# Reading the interface between a minibinder and SecB

Our target is the preprotein translocase subunit SecB from Micrococcales, and we begin with an 88-residue minibinder.

Target sequence: MLSEPSADVRELVQGAQLDKVFCRLASVELLDEEREGGESPLLAGLTIGRRKGAPDDQTRDFRITLDLAAHLPSADLRTVFVAQYSAPVDLGDLLTDEIITEYANHVAVMTLLPYIRESLADLGRRVGVDFTLPILQRGQMMFETPDPGTAPPS

Starting binder: SDDEYMRFLIFLDMPGPAGKLFRKVQEEYGNEIYEFWRENEDMPKEEKAKRFEKLLRRLLRKAAKKNGISEKTVERVHDLVMDFVRRQ

A model of the two together, with the target as the first chain:
């Protein structure tokens, strides 16, 4: 189910700008033999990053990278897309791992999925495979922050 | 100077025991996986993948044993995730 974003994430939504979206990698491999079983696993990896700014910079940059692999019966597909953002420097204290991850779940993943869907469809066409990434509702692809209470033994 | 702080999180969408196993690992051991990637950010990529492979196998087996999931499923999930990790 969709949950409400935190106050910190709502503030970041209002102040952050999407500067660009770009693809770092797009690949497709047609398989010699079809996979058995009828399953088509979908794997996705989320990477966040931020840039330490100079003291007089007006903005702080952060990025969300979404790496997505689809294992179809006849083909393996992979894309890596990056959403590059900037926020006003006075919001720089919000750029923690937890807040950026929550921002990705509410905003950046949904921003990137149409680009990924189009790219995967195009890659499939190149090898004669029709594939459309399913339409995902907000919250269906979520990357959870682990519970802080389960810290490893020292 | 530029910093990049990597937080490597994985989502696996797959029906059946493989999907269940991965969700259980994330629920019970997700913090351990997160701390591995954070603590080893500077480790060379090949060595990092080798160490993660062992960690992931151990955690998958622990979750599988608790949840009555077969070793065959453990190896399937391990292979899928490690293939994904190694292609980065």
């Amino acid at each position: 189910m969709l949950s409400e974003p935190s106050a910190d994430v709502r503030e970041l939504v209002q102040g952050a700008q999407l500067d660009k979206v770009f693809c770092r990698l797009a690949s497709v491999e047609l398989l010699d033999e079809e996979r058995e079983g009828g399953e088509s696993p979908l794997l996705a990896g989320l990477t966040i990053g931020r840039r330490k700014g100079a003291p007089d910079d007006q903005t702080r940059d952060f990025r969300i990278t979404l790496d997505l692999a689809a294992h179809l019966p006849s083909a393996d597909l992979r894309t890596v897309f990056v959403a590059q953002y900037s926020a006003p420097v006075d919001l720089g204290d919000l750029l923690t791992d937890e807040i950026i991850t929550e921002y990705a779940n509410h905003v950046a993943v949904m921003t990137l999925l149409p680009y990924i869907r189009e790219s995967l469809a195009d890659l499939g066409r190149r090898v004669g495979v029709d594939f459309t990434l399913p339409i995902l509702q907000r919250g269906q692809m979520m990357f959870e922050t682990p519970d802080p209470g389960t810290a490893p033994p020292s | 100077s530029d910093d990049e702080y990597m937080r490597f999180l994985i989502f696996l969408d797959m029906p059946g025991p493989a999907g269940k196993l991965f969700r259980k690992v994330q629920e019970e051991y997700g913090n351990e996986i997160y701390e591995f990637w954070r603590e080893n950010e500077d480790m060379p990529k090949e060595e990092k993948a080798k160490r993660f492979e062992k960690l992931l196998r151990r955690l998958l087996r622990k979750a599988a044993k608790k949840n009555g999931i077969s070793e065959k499923t453990v190896e399937r999930v391990h292979d899928l995730v490690m293939d994904f990790v190694r292609r980065q």

Every structure and binding effect we discuss is computed, not measured in a laboratory.

The binder lays its first strand alongside a target strand, with L9, F11 and D13 making backbone hydrogen bonds to target L46, A44 and L42. On one flank, binder Y5, R7 and Y34 gather around target D97. On the other, the binder's third helix sets R76 against target E39, L80 against P41, and F84 against a patch that includes L43 and A69.

Each trial modifies the best design so far, which we call the template, and is compared with it.

## 1. M6F/E35D

The predicted effect of M6F/E35D on target engagement is negligible, so the template stays. On the binder's strand, M6 rests against target T47, whereas F6 lies against I48 and D97 and makes a backbone hydrogen bond to I48. Position 35, in the first helix, has no lasting target contact with either acid. The new contacts bring no evident net benefit.

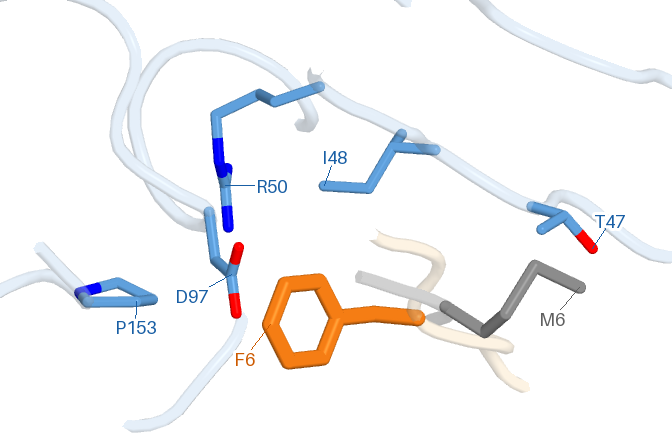
M6F near target T47, I48 and D97, with the old side chain gray, the new one orange and target residues blue. These views use one predicted model apiece and draw its polar contacts as dashes; the text goes by what most predictions agree on, which may be fewer bonds.

## 2. E4K/L80V

With E4K/L80V, predicted binding deteriorates, and we keep the template. Binder position 4 only grazes target G49 and R50 with either side chain, though lysine brings positive charge toward an arginine. V80 retains target P41 and adds L43, while binder R7 loses its contacts with target D97 and T101. Either substitution could be responsible.

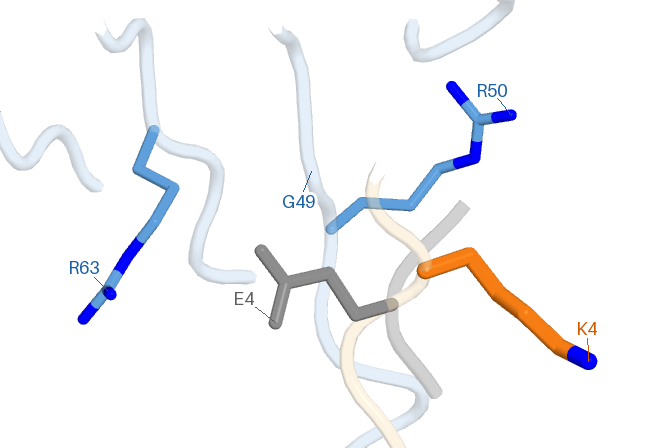
E4K beside target G49, R50 and R63.

## 3. D3W

For D3W, the predicted consequence for complex formation is a gain, and this becomes the template. Near the start of the binder's strand, aspartate merely brushes target R50, R51 and K52. Tryptophan spreads across G49, R50, R51, D61, F62, R63 and Q84.

A broad aromatic ring can lie against backbone and the long stems of arginines, which plausibly anchors this end. Binder Y5 also gains a hydrogen bond to target R63, and M6 a backbone bond to I48, although R7 gives up its bond to T101.

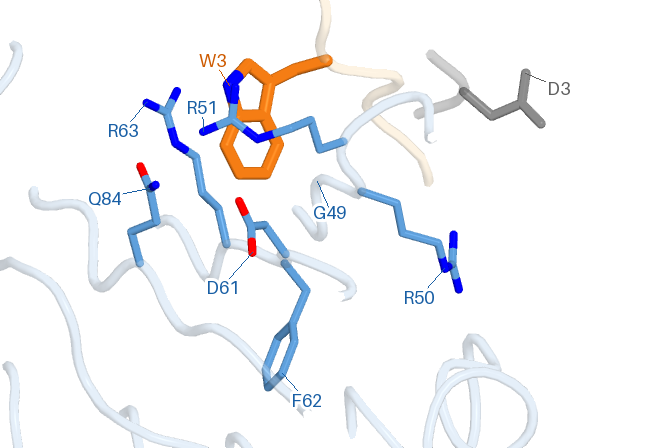
D3W among target G49, R50, R51, D61, F62, R63 and Q84, with the old binder laid onto the new pose.

## 4. M14H

After M14H, the binder is expected to bind more loosely, so we set it aside. In the loop following the strand, both side chains touch target E39 and P41, and histidine adds a hydrogen bond to E39. Elsewhere, binder D2 loses its salt bridge to target R51, and F11 its packing against A44. Those losses may outweigh the new bond.

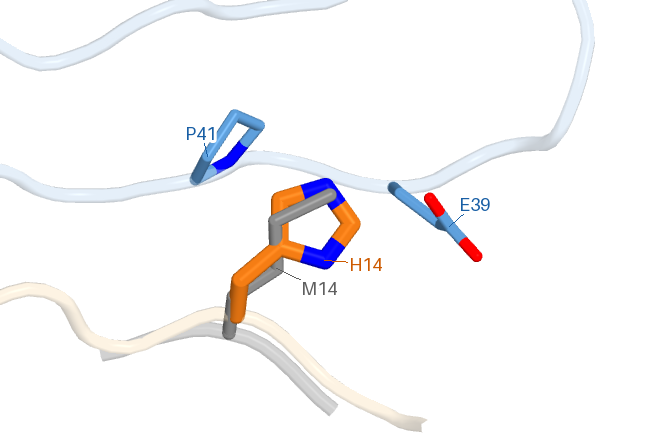
M14H next to target E39 and P41.

## 5. L80I

Bearing L80I, the binder is predicted to hold the target less strongly, and the template stands. Leucine in the third helix sits on target P41; isoleucine meets L43 instead, and binder F84 loses its packing against target R78. Isoleucine branches close to the backbone, as valine does in trial 2, and that shape may suit this helical site less well.

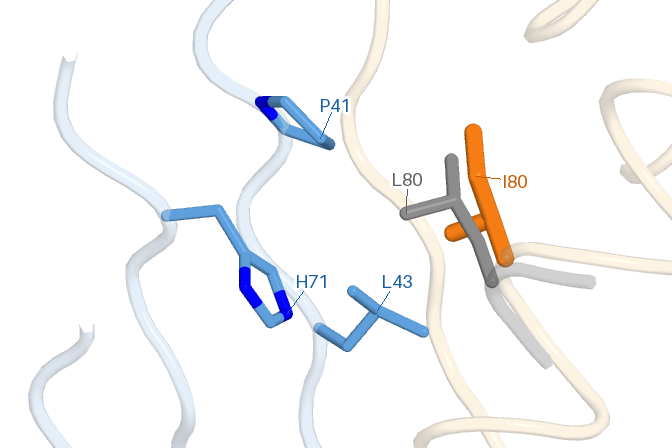
L80I with target P41, L43 and H71.

## 6. L9K/L80I

According to the structural model, L9K/L80I greatly decreases binding, so neither is kept. Binder L9 nestles against target L46, T101 and F143. Lysine retains the strand pairing and F143, but leaves the L46 and T101 packing and bonds to the backbone of E144. I80 again trades target P41 for L43.

The drop exceeds that for L80I alone, suggesting that a charge is unwelcome in the largely nonpolar surroundings of position 9.

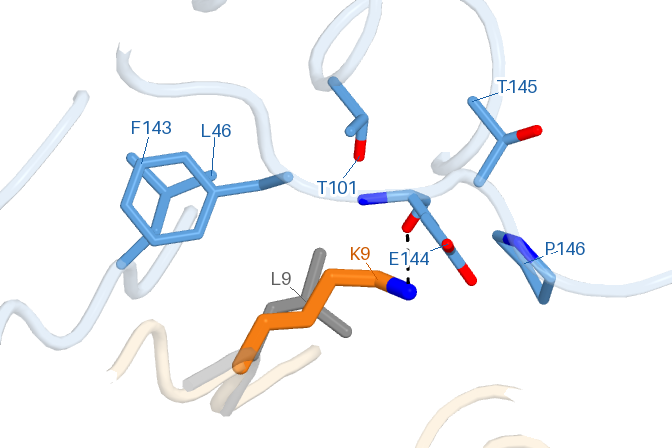
L9K among target L46, T101, F143 and E144.

## 7. W3Y/G30M

The modelled effect of W3Y/G30M is reduced target engagement, and the template is unchanged. Tyrosine covers much of the tryptophan site but misses target D61 and Q84, and binder D2 loses its backbone bond to target K52. In the first helix, M30 reaches target E144 where glycine had no steady contact. The smaller ring is a plausible cause, though the pair does not isolate it.

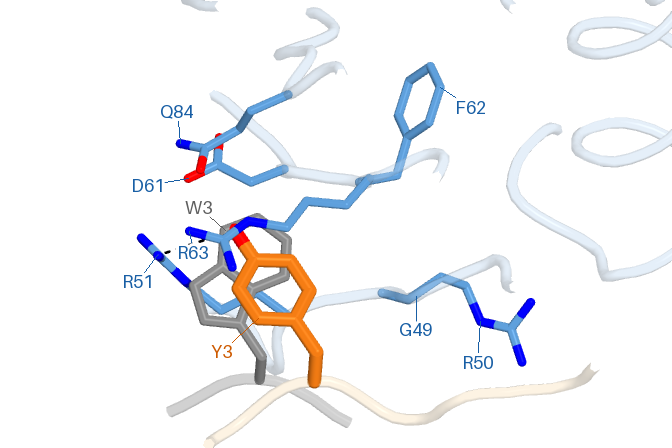
W3Y against target R50, R51, D61, F62, R63 and Q84.

## 8. Y5D

With Y5D, predicted binding holds steady, and the template keeps its tyrosine. That strand residue touches target T47 and G49 and hydrogen-bonds to R63. Aspartate keeps T47, gives up G49 and forms a salt bridge with R63. Charge pairing may roughly repay the lost packing.

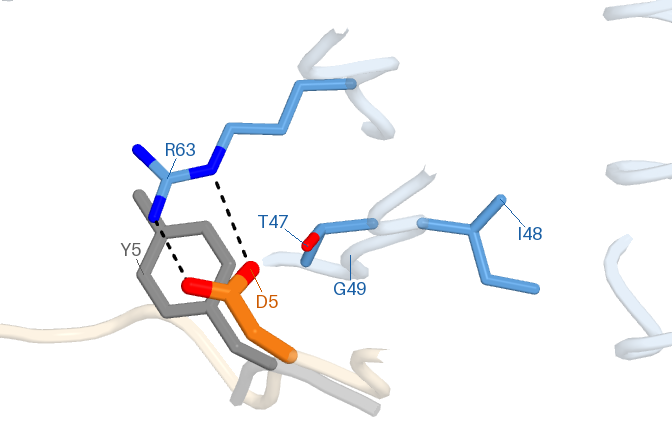
Y5D near target T47, G49 and R63.

## 9. L9G/N67H

L9G/N67H brings a computed gain in complex formation, and we carry both forward. Glycine gives up leucine's packing on target L46, T101 and F143 but preserves the backbone bond to L46. Binder F8 now also pairs with L46 and touches target D97, while P15 reaches target E39. Position 67, in the second helix, makes no steady target contact before or after.

Perhaps removing a side chain lets the strand settle closer, which lysine would not allow. Still, we cannot exclude a contribution from H67.

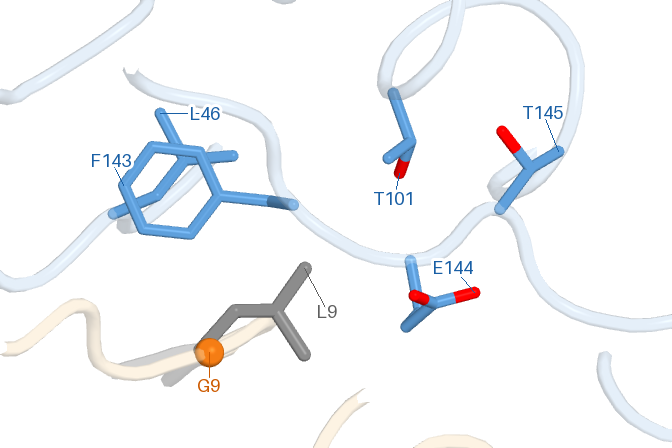
L9G beside target L46, T101 and F143.

## 10. L12V/Y34K

After L12V/Y34K, the binder is expected to bind far more loosely, and we discard the pair. Valine on the strand still touches target L43, as leucine does. In the first helix, Y34 hydrogen-bonds to target D97 and rests on P146; lysine leaves D97 and lies along E144, T145 and P146, bonding to the T145 backbone. Binder M14 also loses target E39. Either the missing tyrosine or the shorter side chain at 12 could matter.

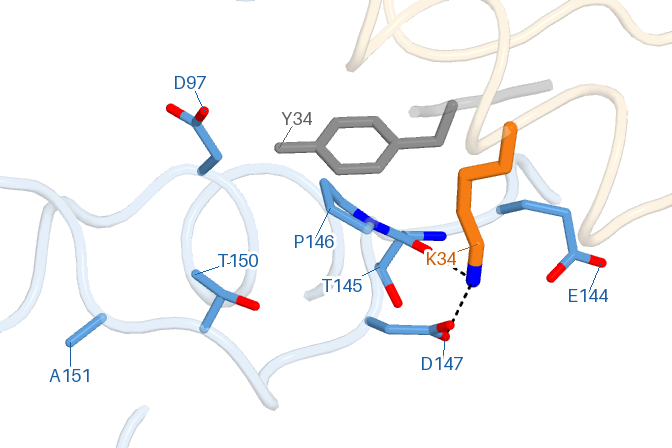
Y34K near target D97, E144, T145 and P146.

## 11. M6L/R76Y

Bearing M6L/R76Y, the binder holds the target with essentially unchanged predicted strength, so the template remains. L6 keeps the backbone bond to target I48 and adds packing there. In the third helix, tyrosine replaces the salt bridge to target E39 with only a glancing contact. That bridge may be dispensable, or added packing may offset its loss.

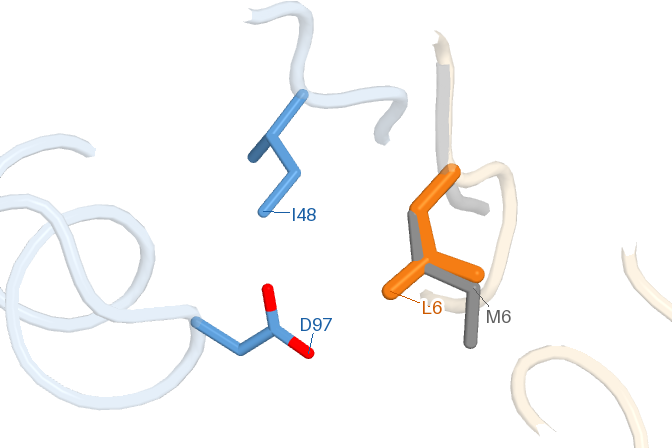
M6L with target I48 and D97.

## 12. A18L

In the structural model, A18L sharply decreases binding, and alanine stays. This first-helix alanine has no steady target contact, and leucine scarcely reaches target E39. Binder P15 loses E39, while Y5 gains packing on target R63. These small shifts do not explain so large a drop; the bulkier side chain may disturb the binder's own packing.

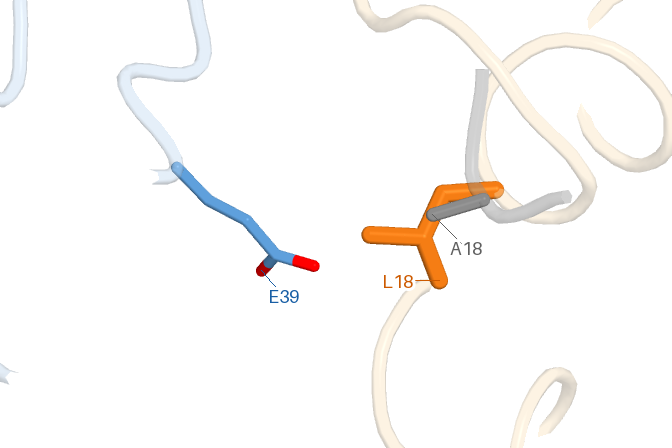
A18L near target E39.

## 13. E4D

E4D leaves predicted target engagement comparable to the template, which we retain. Both acids pair through the strand backbone with target R50 and lie against K52, and aspartate adds a salt bridge to K52. Such a bridge competes with water, which may be why it adds so little.

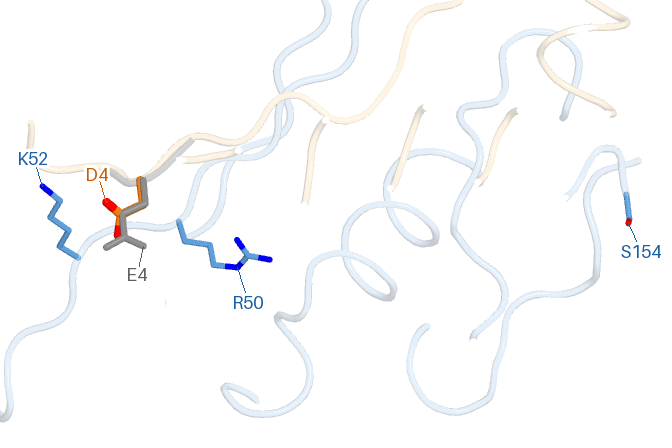
E4D beside target R50 and K52.

## 14. M6A/L12Q

With M6A/L12Q, predicted binding deteriorates severely, and neither is adopted. A6 preserves the backbone bond to target I48, and Q12 still touches target L43, now with a polar side chain. However, binder F8 loses its packing on target I48 and D97, and M14 loses E39. As in trial 10, a large drop accompanies the replacement of L12, which casts suspicion on that position without isolating it.

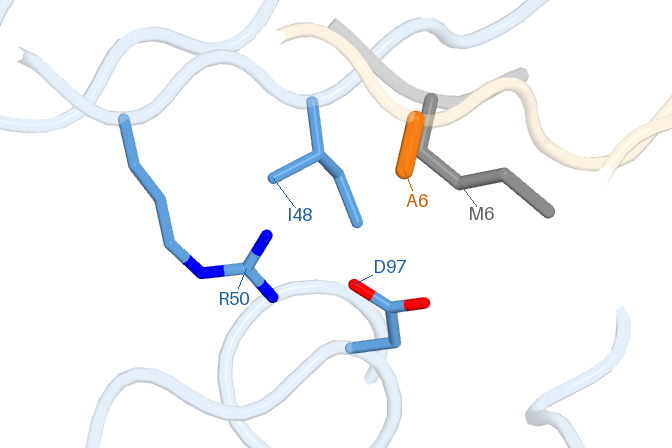
M6A near target I48, R50 and D97.

## 15. F8I/F11L

For F8I/F11L, the computed consequence is a gain in complex formation, giving us a new template. Both strand positions keep their backbone bonds. F8 touches target I48 and D97, while isoleucine extends that packing to L46, T101 and P146. L11 retains target F143 but gives up phenylalanine's packing on A44, Q140 and M141.

Isoleucine favors strands and may fit this hollow better than a flat ring, though the credit belongs to the pair.

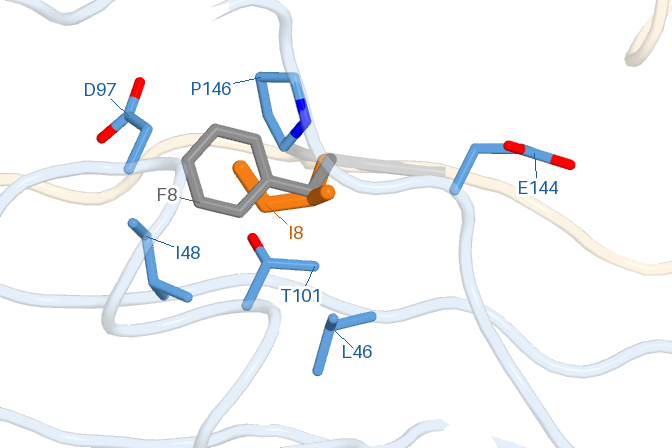
F8I among target L46, I48, D97, T101 and P146.

## 16. D13K/R76Y

After D13K/R76Y, the binder is expected to bind as before, so the template stays. Strand position 13 bonds to target L42 through its backbone, which survives the charge reversal. Y76 again forfeits the salt bridge to target E39. Binder E35 and R38 lose target T150 and I8 loses D97, while M6 gains D97 and L80 gains L43, with no evident net effect.

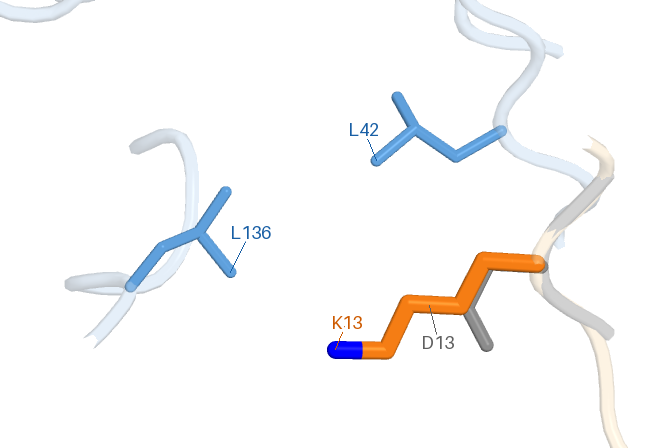
D13K near target L42 and L136.

## What this target wants

The best design overall carries D3W, F8I, L9G, F11L and N67H. It is predicted to bind far better than the starting design, with a confidently modelled interface.

Final binder: SDWEYMRIGILLDMPGPAGKLFRKVQEEYGNEIYEFWRENEDMPKEEKAKRFEKLLRRLLRKAAKKHGISEKTVERVHDLVMDFVRRQ

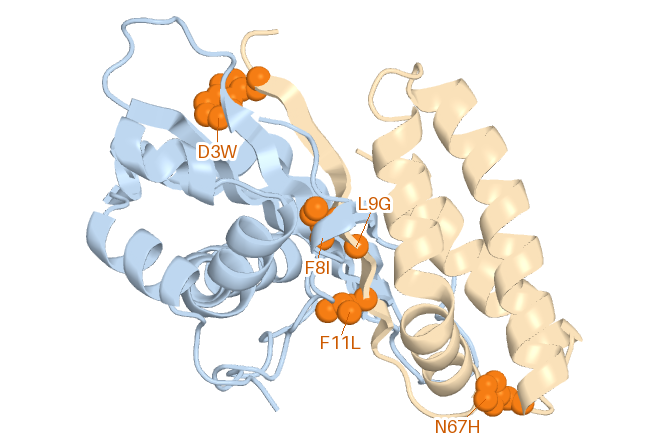
The final complex, with the target pale blue, the binder pale orange and side chains that differ from the start as orange spheres.

The predictions favor a binder strand paired along the target from L42 to K52, anchored by a large aromatic at position 3. Tryptophan against target R50, R51, F62 and R63 is the one improvement traced to a single substitution. Further along, they favor compact residues: isoleucine at 8 against target L46 and I48, glycine at 9, and leucine at 11 against F143, each supported only as part of a pair.

Around that strand, they favor keeping binder L12 on target L43, M14 and L80 on P41, and Y34 on D97 and P146, though the evidence for L12 and Y34 is also paired. Binder F84 covers the patch around target L43 and A69 but is untested.

Binder positions 5, 13 and 76 appear more forgiving, as does 6 among large hydrophobic residues. The predictions argue against lysine at 9, histidine at 14, extra bulk at 18 and branching near the backbone at 80. Here, an added hydrogen bond or salt bridge appears to count for less than a side chain that fits.